# Building a nanobody against the type III secretion system needle's E component

Target, the type III secretion system needle's E component from Paraburkholderia (possibly one domain of it): MNLDDEMRDLRQADDAISAAQSRIGRQFELLQALDRDGHNTGQAEKLLAEMQKALQVMIQYRATIAAAIDSIKAKKL

Starting nanobody, numbered sequentially along the chain: QVQLQESGGGLVQPGGSLRLSCAASGSVVRNNGMGWYRQAPGKQREPVAISTSRGKTFYAEPVKGRFTISRDNAQNKVYLQMNSLKPEDTAVYYCWLDDPSTDEVSWGQGTQVTVSS

The structures here are computed, not measured, and so is every effect on binding, each one a call based on how a structure prediction model scored the interface.

## K56G + F58L

The variant K56G + F58L brought a large predicted loss, so the starting nanobody remained the working design, the version on which the next replacements are made. Both positions lie in CDR2. K56 had packed on the target's D35, hydrogen-bonded to its T41 and formed a salt bridge with its E45, while F58 had packed on L31 and E45. The variant had no reliable predicted pose, so its new contacts cannot be read. Glycine has no side chain with which to replace lysine's charge, which probably contributed, though the pair cannot be separated.

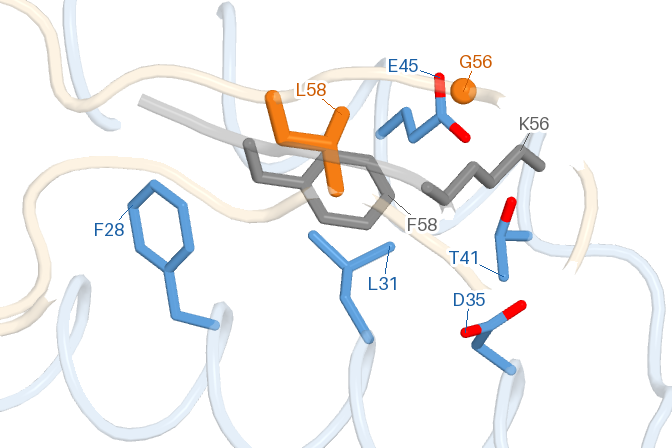
K56G and F58L with the target's F28, L31, D35, T41 and E45; the old side chains are gray, the new ones orange and the target's residues blue. Throughout, dashed lines are the polar contacts of just the one model drawn; the text follows the consensus of the predictions, so the two can differ.

## D98N + D99V

With D98N + D99V, both in CDR3, came a predicted gain, and the two replacements joined the working design. D98 had packed on the target's Q32 and formed a salt bridge with its R36; N98 only grazed Q32. Position 99 had no steady contact before or after. Elsewhere, the binder's S53 gained a side-chain hydrogen bond to Q32, and F58 now also packed on L48. Those additions may have helped, but the contacts do not fully explain a gain that came with a lost salt bridge.

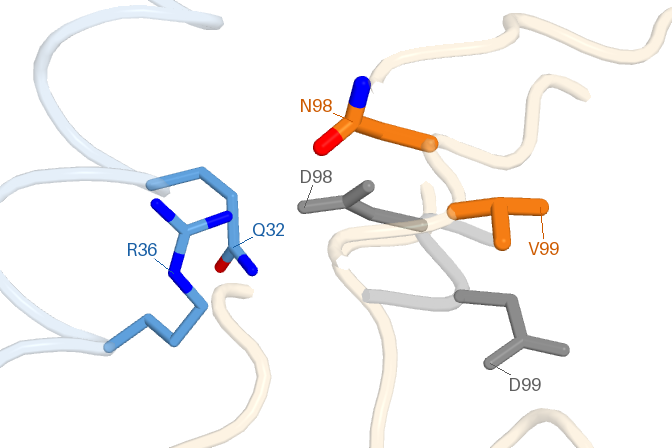
D98N and D99V, drawn with the target's Q32 and R36.

## G33R + K56T + F58I

G33R + K56T + F58I produced a large predicted loss, and the working design stayed as it was. G33, in CDR1, had sat lightly against the target's Q32. K56 still had its contacts with D35, T41 and E45, and F58 packed on F28, L31, E45 and L48. No dependable pose emerged for the variant. Threonine is shorter than lysine and uncharged, so it could not have kept the salt bridge to E45; how much each replacement cost is unknown.

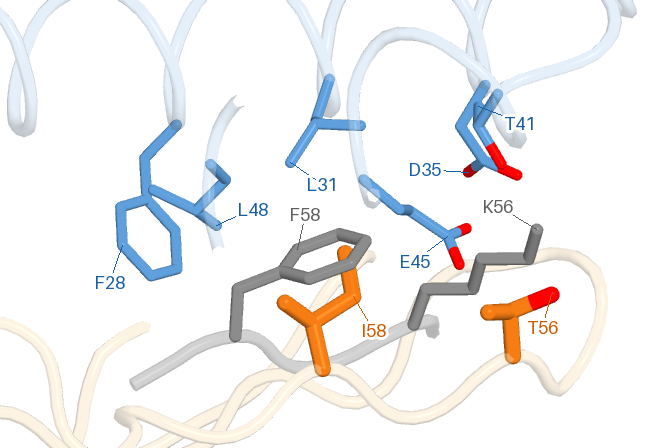
K56T and F58I beside the target's F28, L31, D35, T41, E45 and L48.

## S53K + P100W

For S53K + P100W the prediction was again a large loss, and neither replacement was kept. In CDR2, S53 had hydrogen-bonded to the target's Q32 through both its backbone and its side chain. In CDR3, P100 had packed on R36. The variant's pose was too uncertain to show what replaced these contacts. Both new side chains are much larger than the old ones, so crowding is a plausible cause, but the two were not tested apart.

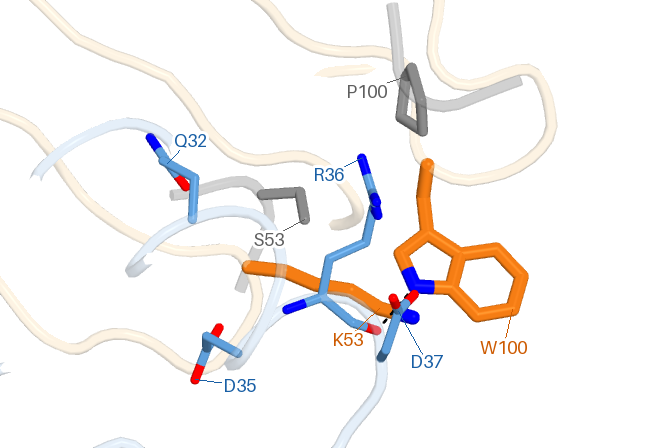
S53K and P100W with the target's Q32, D35, R36 and D37.

## F58L + P100L

F58L + P100L fared much worse by prediction, leaving the working design unchanged. F58 had packed on the target's F28, L31, E45 and L48, and P100 on R36. Once more the model offered no trustworthy pose. Leucine is greasy like phenylalanine but lacks its flat aromatic ring, which may matter at position 58. The change at 100 could equally have contributed.

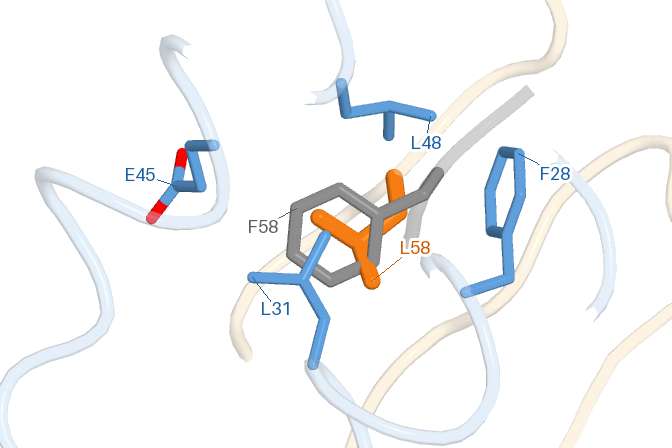
F58L among the target's F28, L31, E45 and L48.

## R54D + N98K

R54D + N98K carried a large predicted loss and was dropped. R54, in CDR2, had used its side chain to hydrogen-bond to the backbone of the target's D35 and R36, and had also packed on D35. N98 had merely brushed Q32. The variant yielded no confident placement. R54D puts a negative charge where a positive one had faced the acidic D35, so repulsion is a likely factor, although N98K may have added to the damage.

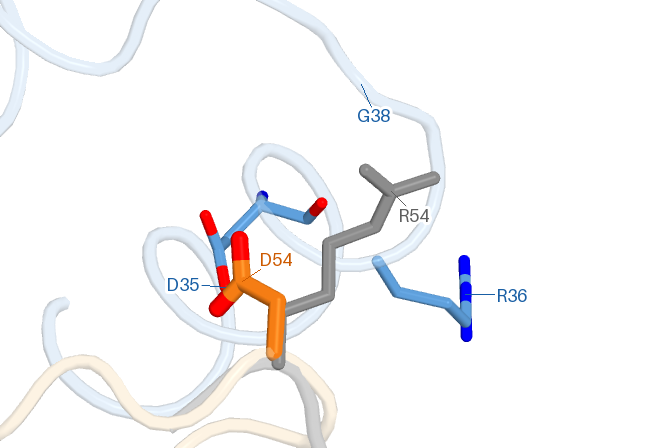
R54D, with the variant laid onto the earlier design's pose, near the target's D35, R36 and G38.

## F58Y

F58Y, a single replacement, gave a predicted gain and was carried forward. Y58 kept all of the packing F58 had made on the target's F28, L31, E45 and L48, and added a hydrogen bond to E45. Because nothing else changed, the gain belongs to this replacement. The likely reason is that tyrosine keeps the aromatic ring while adding a hydroxyl that can bond to the acidic E45.

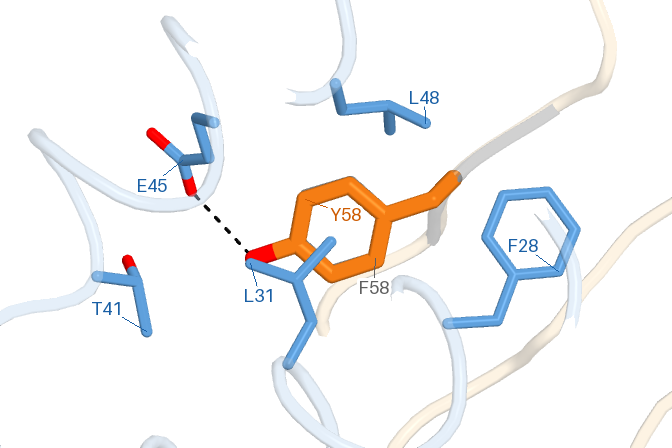
F58Y with the target's F28, L31, T41, E45 and L48.

## T52S + S53Y

T52S + S53Y led to a large predicted loss, so T52 and S53 stayed in place. T52 had packed on the target's Q32 and D35 and hydrogen-bonded to D35; S53 had its backbone and side-chain hydrogen bonds to Q32. The variant had no pose worth reading. Serine keeps threonine's hydroxyl, whereas tyrosine is far bulkier than serine, so S53Y looks the more disruptive of the two, but this variant cannot settle it.

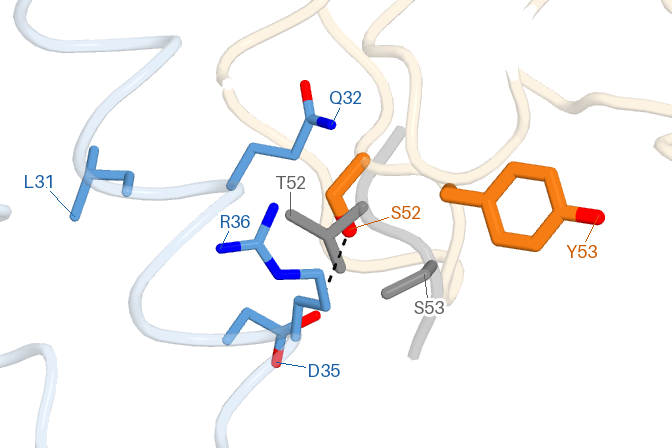
T52S and S53Y beside the target's L31, Q32, D35 and R36.

## T52A + Y59F + N98I

T52A + Y59F + N98I resulted in a large predicted loss, and the working design held. Here the binder took up a different pose. T52 had contacted the target's Q32 and D35, but A52 packed on Y61. Y59's backbone hydrogen bond to Q52 disappeared, with no steady contact at F59. N98 had grazed Q32, while I98 packed on M58 and Y61. Alanine cannot make T52's side-chain hydrogen bond to D35, which may have loosened the original pose; the other two replacements may also have played a part.

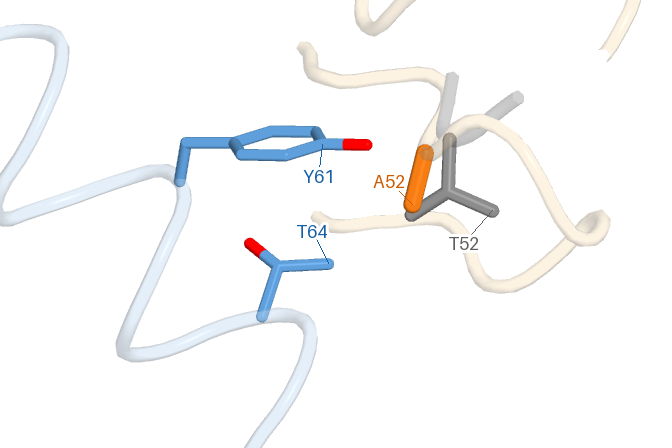
T52A, with the old binder laid onto the new pose, near the target's Y61 and T64.

## N32S + S101R

N32S + S101R earned a predicted gain, and both replacements entered the working design. Their own contacts offer little explanation. In CDR1, position 32 touched the target's Q32 only lightly before and after, and in CDR3, position 101 had no steady contact in either version. The cause therefore remains open, as does the share due to each replacement.

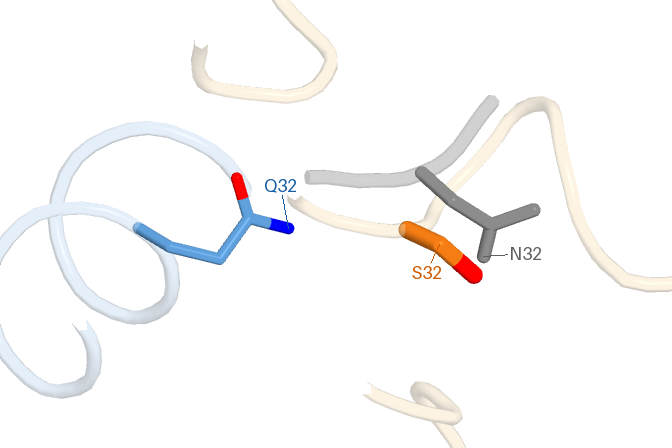
N32S with the target's Q32.

## I50H + Y58H

I50H + Y58H suffered a large predicted loss and went no further. Both I50 and H50 packed on the target's F28. At position 58, histidine kept the packing on L31, E45 and L48 but lost F28 and the hydrogen bond to E45. The binder's framework residue E46 also lost its contacts with Q21, and P47 its packing on G25. New packing by W96 on F28 and by N98 on E29 evidently did not compensate. Histidine is smaller than tyrosine, which may explain its shorter reach.

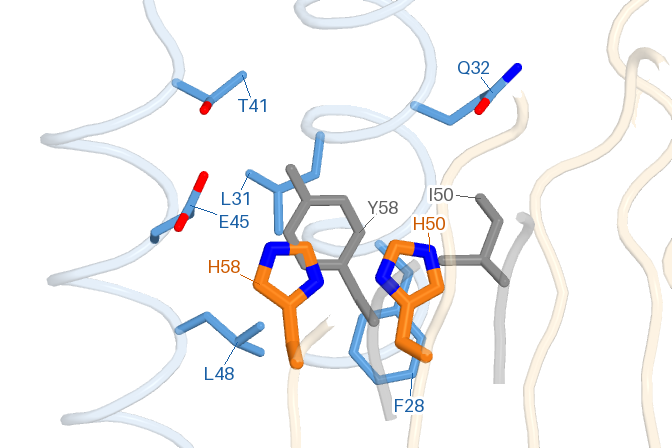
I50H and Y58H with the target's F28, L31, Q32, T41, E45 and L48.

## I50Y + V105I

I50Y + V105I was predicted to bind far less well, and I50 and V105 were retained. I50 had packed on the target's F28, while V105, in CDR3, had only skimmed E29. No reliable pose was found. Tyrosine is considerably larger than isoleucine and may not fit at position 50, though V105I clouds that reading.

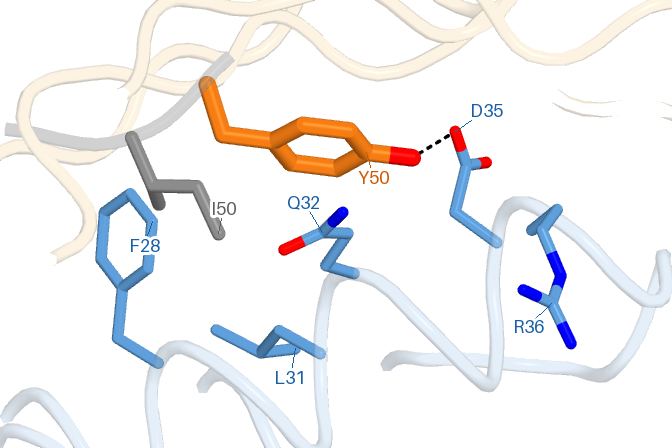
I50Y near the target's F28, L31, Q32, D35 and R36.

## I50Q + T52R

I50Q + T52R also met a large predicted loss, with the working design unaltered. I50 had packed on the target's F28; T52 had packed on Q32 and D35 and hydrogen-bonded to D35. The new contacts are unknown for lack of a confident pose. Glutamine is polar and so a poorer partner for the greasy F28, a probable but not isolated contribution.

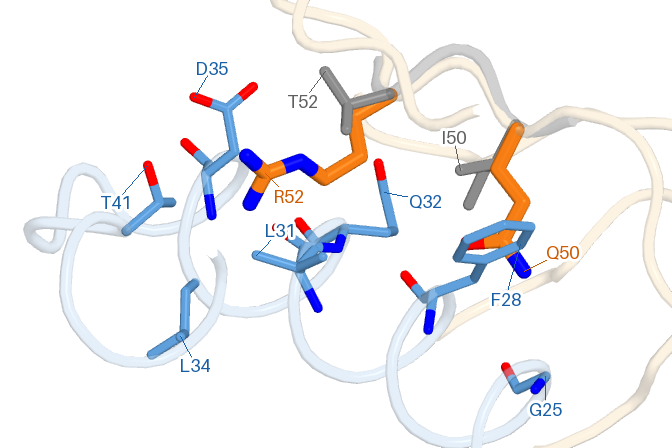
I50Q and T52R, with the variant laid onto the earlier design's pose, near the target's G25, F28, L31, Q32, L34, D35 and T41.

## R54I + K56D

R54I + K56D incurred a large predicted loss and was set aside. R54's side chain had hydrogen-bonded to the backbone of the target's D35 and packed on D35 and R36. K56 had bonded to T41, packed on D35 and paired with E45. The variant lacked a dependable pose. Two positive charges were lost and a negative one was added close to the acidic D35 and E45, so unfavorable charge is the likeliest explanation.

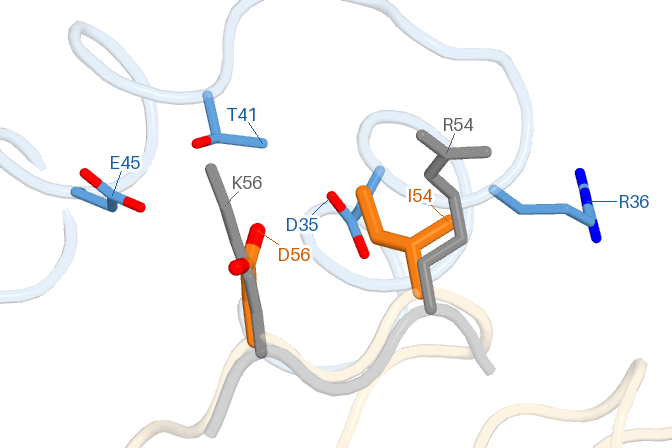
R54I and K56D, with the variant laid onto the earlier design's pose, near the target's D35, R36, T41 and E45.

## G33N + S53V + R54F

G33N + S53V + R54F showed a large predicted loss, and none of the three was adopted. G33 had lightly touched the target's Q32, S53 had hydrogen-bonded to Q32 through backbone and side chain, and R54 had contacted D35 and R36. The pose could not be trusted. Valine cannot make serine's side-chain hydrogen bond, and phenylalanine lacks arginine's charge; either loss could have hurt.

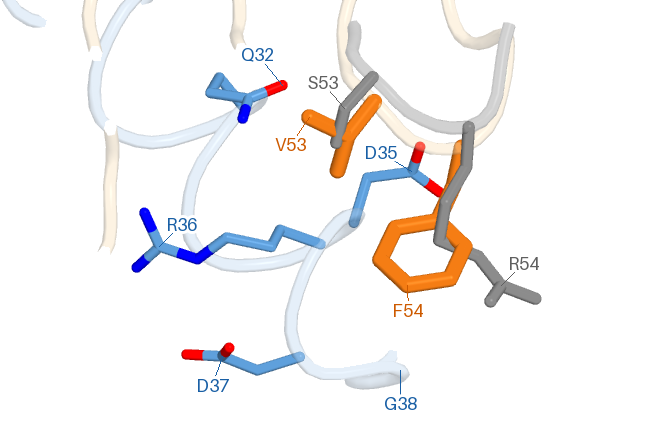
S53V and R54F, with the variant laid onto the earlier design's pose, near the target's Q32, D35, R36, D37 and G38.

## P100D + D103K + V105S

P100D + D103K + V105S, all in CDR3, delivered a predicted gain, and all three were carried forward. P100 had just touched the target's R36, whereas D100 formed a salt bridge with it. That replaced the salt bridge D103 had made; K103 had no steady contact. Position 105 still only skimmed E29. The backbones of G33 and V99 gained hydrogen bonds to Q32, and N98 packed on E29, while R54 lost its hydrogen bond to D35's backbone. The opposite charges of D100 and R36 suit each other, but the gain belongs to the set.

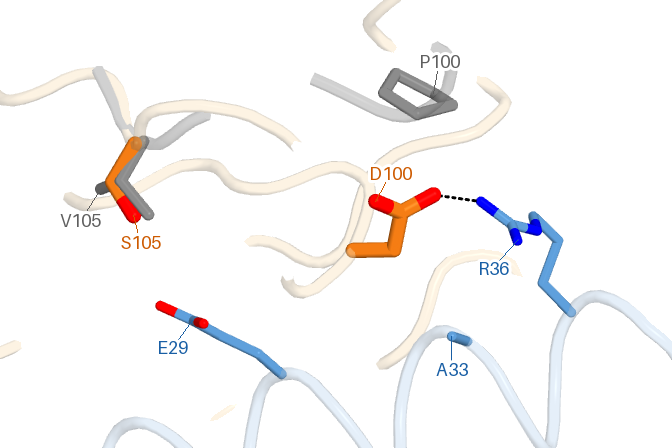
P100D and V105S, with the old binder laid onto the new pose, near the target's E29, A33 and R36.

## R54V + D100T + R101N

R54V + D100T + R101N brought a large predicted loss, and the working design stood. R54 had packed on the target's D35 and R36, and D100 had held its salt bridge with R36. R101, now in contact, had hydrogen-bonded to R26's backbone and packed on R26, E29 and L30. The variant had no confident pose. All three charged side chains gave way to uncharged ones, a likely cause that cannot be divided among them.

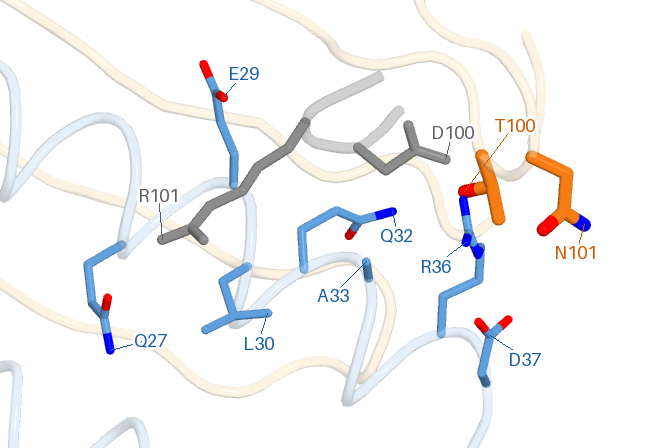
D100T and R101N, with the variant laid onto the earlier design's pose, near the target's Q27, E29, L30, Q32, A33, R36 and D37.

## The final design

The best design overall was the one carrying N32S, F58Y, D98N, D99V, P100D, S101R, D103K and V105S, with a large predicted gain over the start and a confidently predicted interface.

Final nanobody: QVQLQESGGGLVQPGGSLRLSCAASGSVVRNSGMGWYRQAPGKQREPVAISTSRGKTYYAEPVKGRFTISRDNAQNKVYLQMNSLKPEDTAVYYCWLNVDRTKESSWGQGTQVTVSS

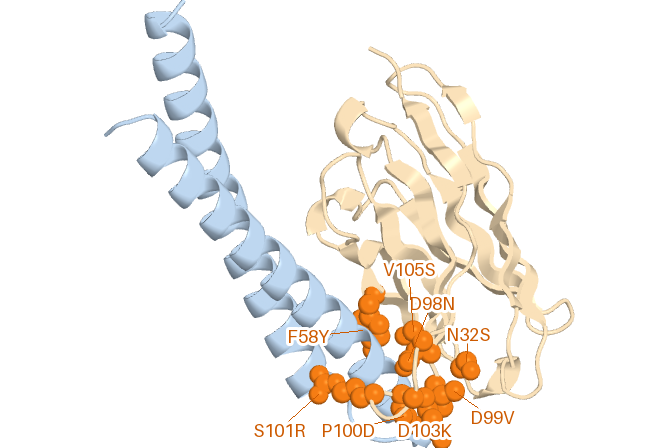
The whole final complex, with the target pale blue, the binder pale orange and the side chains that differ from the start shown as orange spheres.

## What this target wants from a binder

The predictions favor a CDR2 that matches the target's mix of greasy and acidic residues. Position 58 has the clearest lesson: an aromatic ring with a hydroxyl, as in tyrosine, to pack on F28, L31 and L48 and bond to E45. Leucine, isoleucine and histidine there all appeared in losing variants, though always with other replacements.

Position 56 appears to need a long, positive side chain for D35, T41 and E45; glycine, threonine and aspartate all accompanied losses. Arginine is likewise favored at 54, beside D35 and R36, over aspartate or the uncharged side chains tried. At 50, a mid-sized greasy residue suits F28 better than histidine, tyrosine or glutamine appeared to. Threonine at 52 and small, polar serine at 53 are best left alone, since every variant that changed them lost. None of these positions was tested by itself, so the advice is provisional.

In CDR3, the predictions favor a negative charge at 100 to pair with R36, and arginine at 101 to reach R26, E29 and L30. Where a charge sits seems to matter: the design improved after losing the salt bridge from 98, and again when one formed from 100. Both gains came from combined replacements, so they support these choices without proving them.

Above all, avoid putting negative charge near D35 and E45, bulk at 53, or several changes at once among the CDR2 contacts.